Q: A phenylalanine on a helix of bacterial ribosome-binding factor A lies against this nanobody's framework. What else does the target want from a binder?

Target: MLAGKRAGRVGDQILKEVADLLMRKVKDPRVQGVTLSGIDLGNDLKMAKVYYSLIGGPAEIQKAQSGLESAKGFIKREVGRSLGLKYLPEILFKYDPSLAQGDHMEKIFEKIKKDEARAGTRSPDRSGQTDLQEPDDE

Starting nanobody: QVQLQESGGGLVQPGGSLRLSCAASGFAFGYYNMYWVRQAPEKGLEWVSTINSKGNGSYYKDSVKGRFTVSRDNAKNTLYLQMNSLKPEDAAQYYCARIQLGDHPKLYRGQGTQVTVSS

Predicted complex (target, then binder):
Amino acid sequence: MLAGKRAGRVGDQILKEVADLLMRKVKDPRVQGVTLSGIDLGNDLKMAKVYYSLIGGPAEIQKAQSGLESAKGFIKREVGRSLGLKYLPEILFKYDPSLAQGDHMEKIFEKIKKDEARAGTRSPDRSGQTDLQEPDDE
Amino acid sequence: QVQLQESGGGLVQPGGSLRLSCAASGFAFGYYNMYWVRQAPEKGLEWVSTINSKGNGSYYKDSVKGRFTVSRDNAKNTLYLQMNSLKPEDAAQYYCARIQLGDHPKLYRGQGTQVTVSS
Repeated sequence: MLAGKRAGRVGDQILKEVADLLMRKVKDPRVQGVTLSGIDLGNDLKMAKVYYSLIGGPAEIQKAQSGLESAKGFIKREVGRSLGLKYLPEILFKYDPSLAQGDHMEKIFEKIKKDEARAGTRSPDRSGQTDLQEPDDE
Repeated sequence: QVQLQESGGGLVQPGGSLRLSCAASGFAFGYYNMYWVRQAPEKGLEWVSTINSKGNGSYYKDSVKGRFTVSRDNAKNTLYLQMNSLKPEDAAQYYCARIQLGDHPKLYRGQGTQVTVSS
């Protein structure tokens, strides 16, 4: 099964192209403080969640989201042209709140631990650290 | 394939310094936020620091703020953590990490590097 490897590779290509377009082609002042922080492309290659961060409060985030939405059609077309994709994934821009918040990061770690426990692994104290040592994204 | 390899750990006295490095490969390193996390014996994973993909935004757990500095060199696919004024409480296995957000978050990390602070 190679679907996860292809999604990872295509996702990284999309991320690079979107970052380049935001830098060179999108002139909207609302997106000038945006930094891309990663991408999650589904294994079926239909939905690309492009994460971003910026310095600012809710008003700045809302402006950035609006600017990214305004540029979405242009970005999708240019990504498709540049990468030669037969079917263009939908692009969703998602604000990434994980910078700067230790309690947010602890919630993420707890969700990973709970997801592993629900998959048949027991005991939160059996060394939940061990469950995080060997990620499987290859 | 995501690969992360930490190095630079060791034994220091309280107040000492260490510089950790992390070599990254198998993904577009310069386009992802990167993290330092640590784990003391019989404890859970603890967030230490975050640096954004461009390297111009960095964030720290309160207990290390002012003592630790995260940085990255995207041309070399390398993440760094400069640790100054080390305390016994900082002793842990340190991991460089990439975190995939979403409904099913994933943590990608290496084997880690041990930091020991002896009184």

A: That residue, target Phe109, meets binder Val37, Leu45, Trp47 and Ile99, numbering sequentially along each chain. Every structure and change in binding here is computed, and none is confirmed by measurement. Each variant builds on the best design so far, the template.

Q: Binder Tyr31 in CDR1 touches target Lys16 and Ala19, and Lys54 in CDR2 touches target Thr35. Is binding preserved, improved or reduced with phenylalanine in place of Tyr31 and asparagine in place of Lys54?

A: Preserved, in the prediction, so the template stays. The pose shifts, and Phe31 adds target Leu15 and a backbone hydrogen bond with Gly38, while Asn54 only grazes Thr35. Gains and losses may cancel.

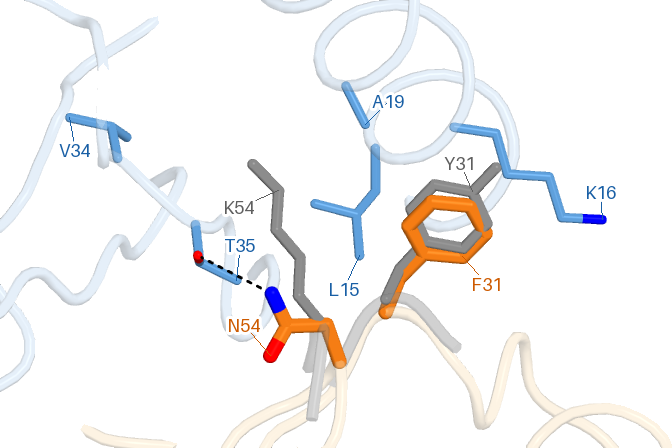
Phe31 and Asn54 (orange) replace the old side chains (gray) near target Leu15, Lys16, Ala19 and Thr35 (blue). Here and below, any dashes link polar atoms that lie close in one sampled model; the text counts only contacts that most of the models share.

Q: Binder Tyr32 rests on target Leu15, while Gln100 in CDR3 has no steady partner. Is binding impaired by phenylalanine in place of Tyr32 and asparagine in place of Gln100?

A: Not at all; predicted binding is enhanced, and both substitutions carry forward. Phe32 keeps Leu15, Asn100 hydrogen-bonds to the target's Ile39 backbone, and binder Leu101 pairs backbones with target Ser37. The shorter amide may draw CDR3 against this strand, though neither substitution is tested alone.

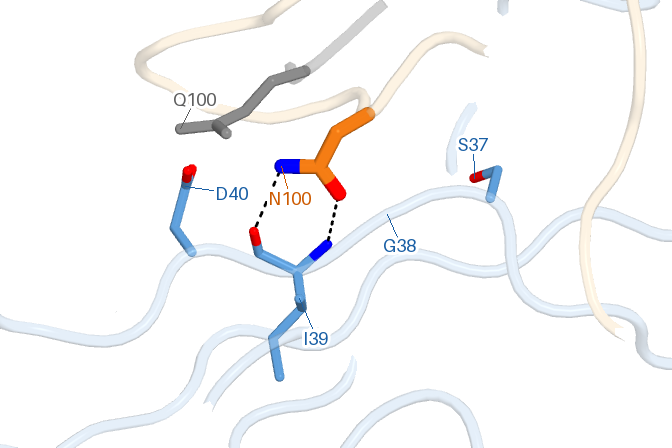
Asparagine in place of Gln100, beside target Ser37 through Asp40.

Q: Binder Tyr31 now touches target Lys16, Ala19 and Asp20, hydrogen-bonding to the last, and Leu107 in CDR3 meets target Ile112. Do arginine in place of Tyr31 and tryptophan in place of Leu107 weaken or strengthen binding?

A: Neither; modelled binding is steady, and the template stays. Arg31 hydrogen-bonds to the target backbone at Leu22, Val31, Val34 and Leu36, and Trp107 adds target Phe109. The shifted pose loses Asn100's bond to Ile39, perhaps offsetting this.

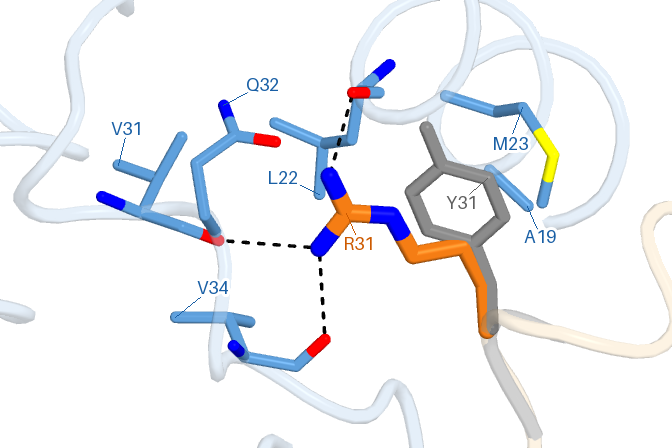
Arginine in place of Tyr31 near target Leu22, Met23, Val31 and Val34, with the old binder overlaid on the new pose.

Q: Tyr31 therefore keeps its contacts. Binder Asn33 grazes target Thr35, Leu36, Ser37 and Ser53, and Gly57 in CDR2 grazes target Ile55. Is the nanobody a better binder with phenylalanine in place of both Tyr31 and Asn33, and alanine in place of Gly57?

A: Yes, it is predicted to be better, and becomes the template. In a shifted pose, Phe31 lies on target Leu22 and Met23, while Phe33 covers target Thr35, Ser37, Ser53 and Ala100. Both form backbone hydrogen bonds with Leu36, and Ala57 meets Ile55. Together they probably bury more nonpolar surface and align CDR1 with the strand.

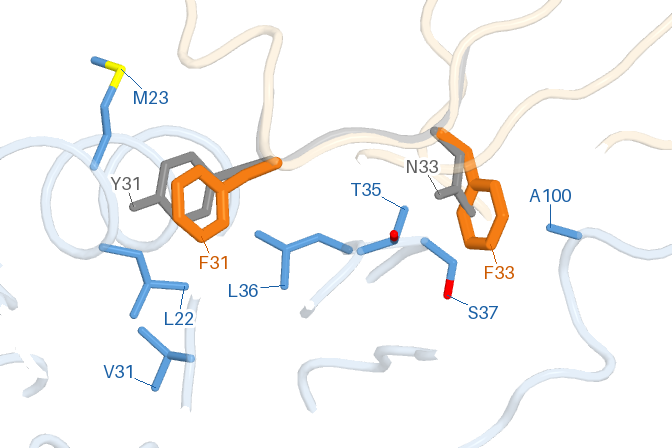
Phe31 and Phe33 near target Leu22, Met23 and Leu36, with the old binder overlaid on the new pose.

Q: In CDR2, Thr50 brushes target Ala100 and Met105, and Lys54 touches target Gly33. Do lysine in place of Thr50 and arginine in place of Lys54 leave binding unchanged?

A: No, computed binding drops sharply. Lys50 presses on Met105, Arg54 keeps Gly33, and binder Leu101 loses Met105. A charge in that nonpolar patch is the likelier cause.

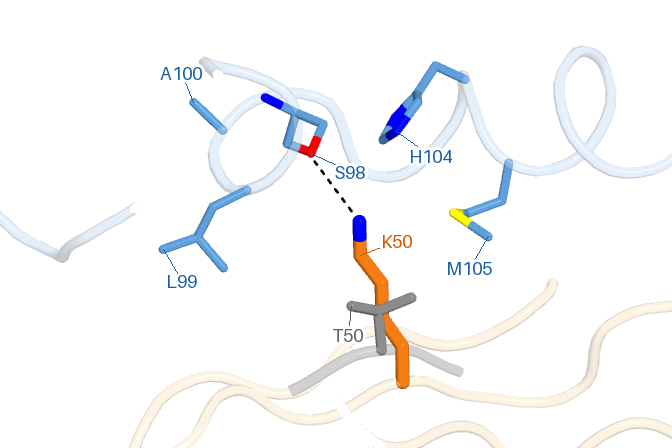
Lysine in place of Thr50, near target Leu99, Ala100 and Met105.

Q: Binder Asn56 and Ala57 touch target Ile55, and Asp103 in CDR3 bonds through its backbone to target Asp40, despite their like charges. Is binding preserved, improved or reduced with alanine in place of Asn56, tryptophan in place of Ala57 and histidine in place of Asp103?

A: Preserved, as modelled, and none is kept. His103 adds a hydrogen bond to Asp40, Trp57 stays on Ile55, and Ala56 hardly reaches it. Relieved repulsion may be balanced by binder Ser53 losing its bond to target Val34.

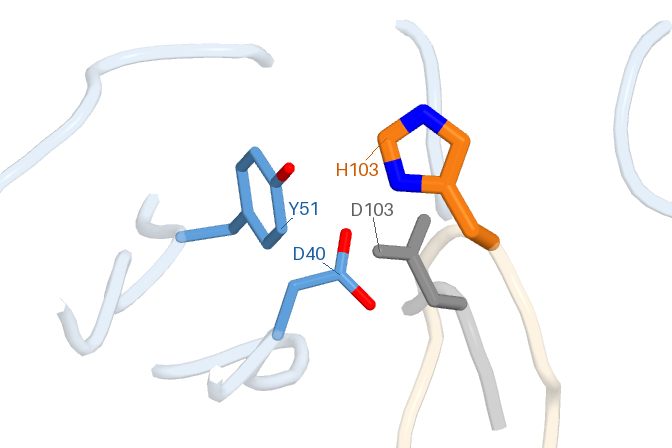
Histidine in place of Asp103, near target Asp40 and Tyr51.

Q: Binder Ser53 hydrogen-bonds to target Val34 and Thr35, while Asn100 touches target Leu15 and bonds to Ile39. Is binding impaired by proline in place of Ser53 and glutamine in place of Asn100?

A: Yes, severely, by prediction. Pro53 still touches Thr35 but, lacking a hydroxyl and a backbone NH, loses the hydrogen bonds. Gln100 bonds to target Asp12 instead, and the pose shifts. Both loops apparently lose their hold on the strand.

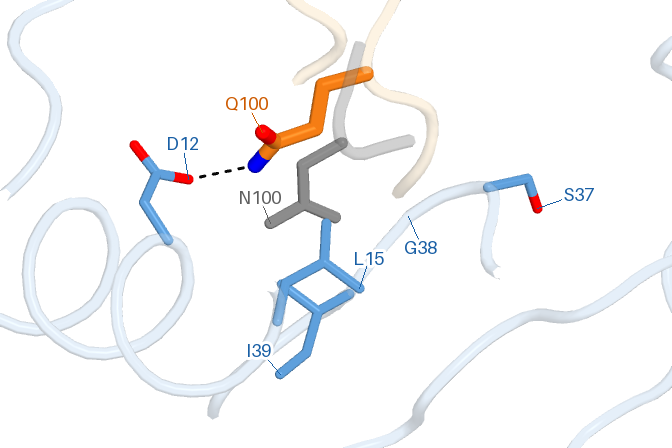
Glutamine in place of Asn100, near target Asp12, Leu15 and Ile39.

Q: In CDR1, Phe27 grazes target Asp20 and Ala28 nestles against target Ala19 and Met23; binder Leu107 touches target Phe109. Do aspartate in place of Phe27, arginine in place of Ala28 and valine in place of Leu107 weaken or strengthen binding?

A: They greatly weaken predicted binding. Arg28 forms a salt bridge with target Glu17, but Asp27 finds no steady partner and Val107 scarcely reaches Phe109. Binder Phe31 loses target Leu22 and Leu36, suggesting that CDR1 is displaced.

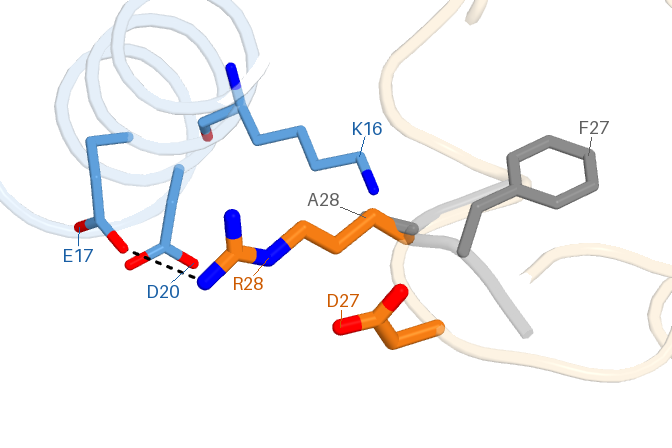
Arg28 and Asp27 near target Lys16, Glu17 and Asp20, with the old binder overlaid on the new pose.

Q: Binder Phe31 sits on target Leu22 and Met23, Ile99 on target Phe109, and Asn100 bonds to target Ile39. Do histidine in place of Phe31, phenylalanine in place of Ile99 and serine in place of Asn100 make a better binder?

A: No, a far poorer one is predicted. No reliable pose emerges, so contacts cannot explain the loss.

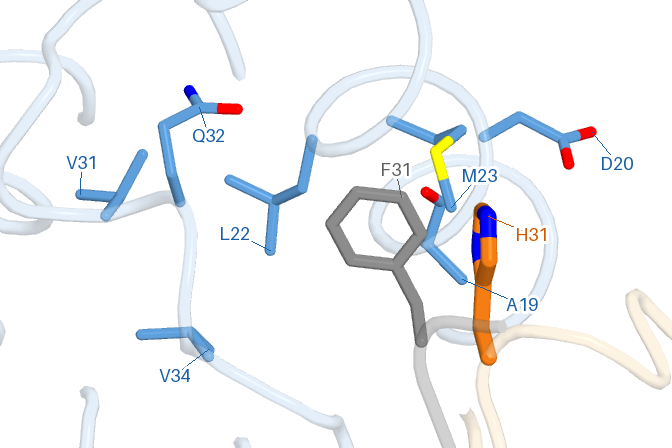
Histidine in place of Phe31, shown with target Ala19, Leu22 and Met23.

Q: Binder Arg98 forms a salt bridge with target Asp12, beside those same Ile99 and Asn100 contacts. Is binding unchanged with histidine in place of both Arg98 and Asn100, and phenylalanine in place of Ile99?

A: No, modelled binding falls steeply. Phe99 spreads over target Met105, Phe109 and Ile112, but His98 has no steady contact and His100 trades Ile39 for Asp12. Extra packing seemingly cannot replace the salt bridge and strand bond.

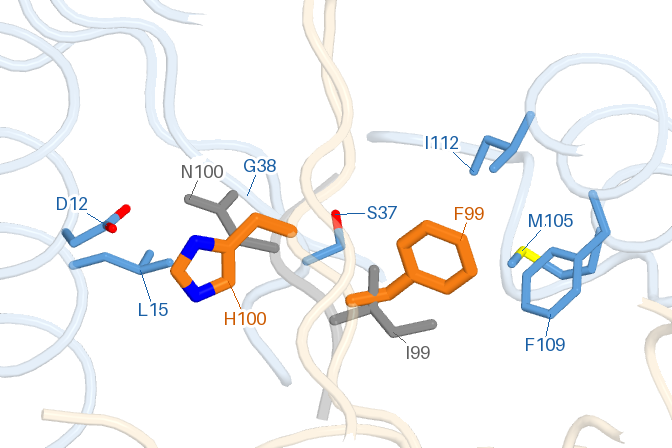
His100 and Phe99 substitutions, near target Asp12, Leu15, Met105 and Phe109.

Q: Gly26 in CDR1 just reaches target Lys16, as Tyr59 in CDR2 does target Ala100. Is binding preserved, improved or reduced with glutamate in place of Gly26 and arginine in place of Tyr59?

A: Greatly reduced, in the prediction. Arg59 bonds to the target's Leu99 backbone, Glu26 has no steady partner, and binder Ala28 and Phe31 lose contacts on the helix bearing target Leu22 and Met23. Glycine may permit a loop shape that CDR1 needs, but either substitution could cause the shift.

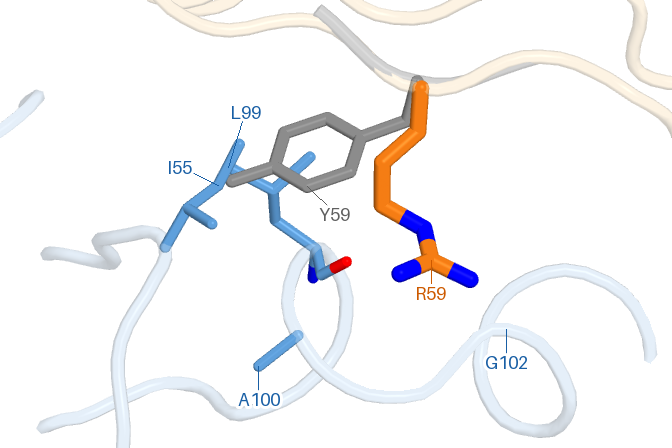
Arginine in place of Tyr59 near target Leu99 and Ala100, with the old binder overlaid on the new pose.

Q: Binder Phe31 touches target Leu22 and Met23, Asn56 target Ile55, and Asn100 target Leu15 and Ile39. Is binding impaired by tyrosine in place of Phe31, aspartate in place of Asn56 and glutamate in place of Asn100?

A: Yes, heavily, as computed. Tyr31 keeps the ring's contacts and adds a bond to Leu22's backbone, so the acids are likelier culprits. Asp56 nearly leaves Ile55, and Glu100 loses Ile39 while bringing negative charge near target Asp12.

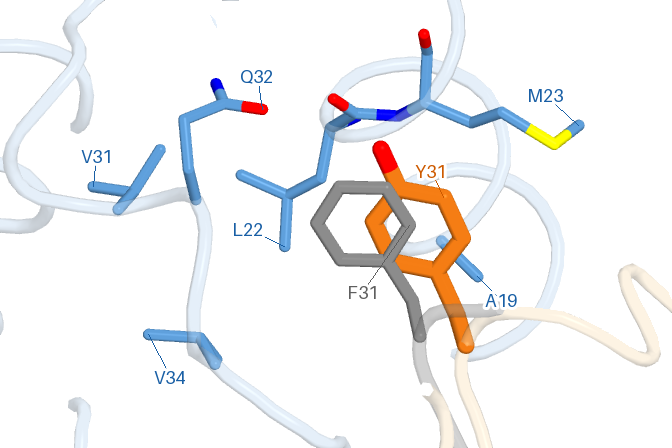
Tyrosine in place of Phe31, near target Leu22 and Met23.

Q: Binder Phe27 skims target Asp20, with Asn56 and Asn100 placed as before. Do serine in place of Phe27, phenylalanine in place of Asn56 and aspartate in place of Asn100 weaken or strengthen binding?

A: They are expected to weaken it greatly. Ser27 grazes target Lys16 and Phe56 keeps Ile55. Asp100 resembles asparagine in size but lacks its side-chain hydrogen-bond donor; losing Ile39 and facing Asp12 plausibly hurts.

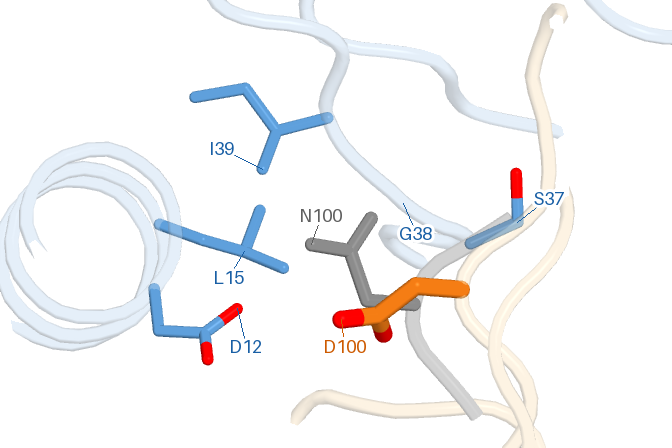
Aspartate in place of Asn100, near target Asp12, Gly38 and Ile39.

Q: Binder Phe31 lies on target Leu22 and Met23, Ser53 bonds to target Val34 and Thr35, and Asp103 meets target Asp40. Do tryptophan in place of Phe31, tyrosine in place of Ser53 and histidine in place of Asp103 give a better binder?

A: No, the prediction is far poorer, with no trustworthy pose to inspect. Since His103 is tolerated in an earlier variant, bulk at binder position 31 or 53 is the suspect.

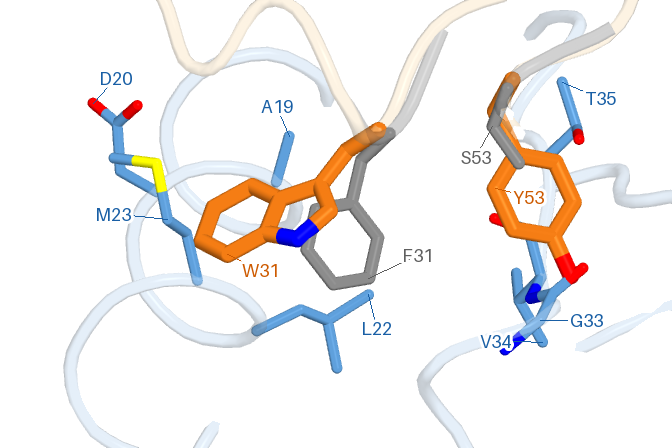
Trp31 and Tyr53 overlaid on the template's pose, near target Leu22, Met23, Val34 and Thr35.

Q: Binder Lys54 touches target Gly33, and Asp103 lies against target Asp40. Do arginine in place of Lys54 and glutamate in place of Asp103 leave binding unchanged?

A: No, predicted binding goes up, and both are kept. Arg54 rests on target Gln32, while Glu103 retains the backbone bond to Asp40 and the like-charge pairing. These small differences don't explain the gain, and neither substitution is isolated.

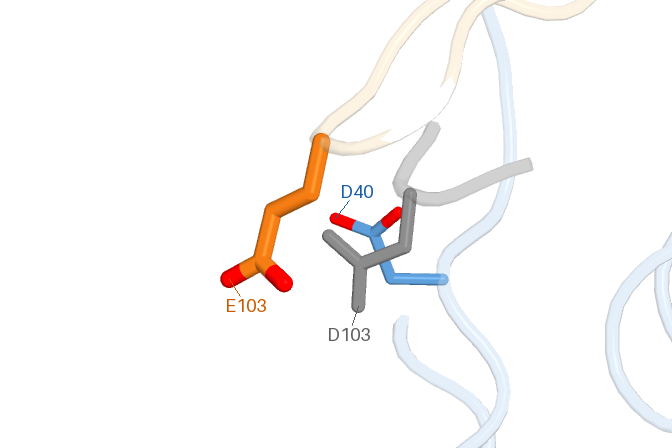
Glutamate in place of Asp103, beside target Asp40.

Q: Which design is best overall?

A: This one, predicted to bind far better than the start, with a confidently modelled interface. It carries Phe31, Phe32, Phe33, Arg54, Ala57, Asn100 and Glu103.

Final nanobody: QVQLQESGGGLVQPGGSLRLSCAASGFAFGFFFMYWVRQAPEKGLEWVSTINSRGNASYYKDSVKGRFTVSRDNAKNTLYLQMNSLKPEDAAQYYCARINLGEHPKLYRGQGTQVTVSS

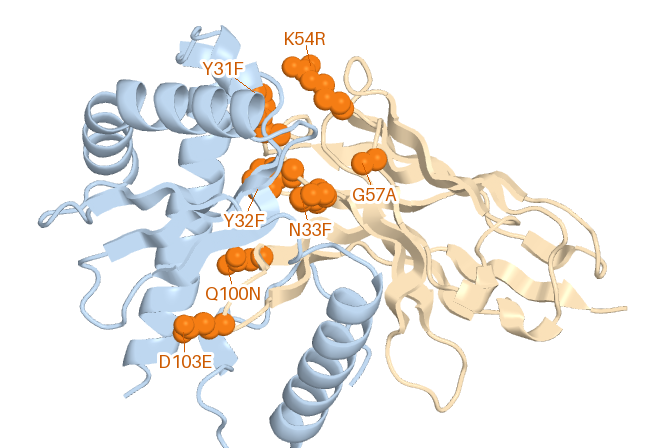
The final complex, with the target pale blue, the binder pale orange and substituted side chains as orange spheres.

Q: So what does this target want?

A: The predictions favor hydrogen bonds along target Val34 to Asp40, flanked by nonpolar packing. Binder phenylalanines at 31 to 33 and a small Ala28 cover that strand and the helix from Leu15 to Met23. Small, polar Ser53 and Asn100 on the binder bond to the strand, as does Leu101's backbone, while Arg98 pairs with target Asp12. Hydrophobic binder residues at 37, 45, 47, 99 and 107 surround target Phe109.

The predictions disfavor acids at binder position 100, proline or bulk at 53, lysine at 50, and new charges at 26 to 28, though each warning rests on combined substitutions. They favor keeping the strand bonds and CDR1 packing over adding contacts at their expense.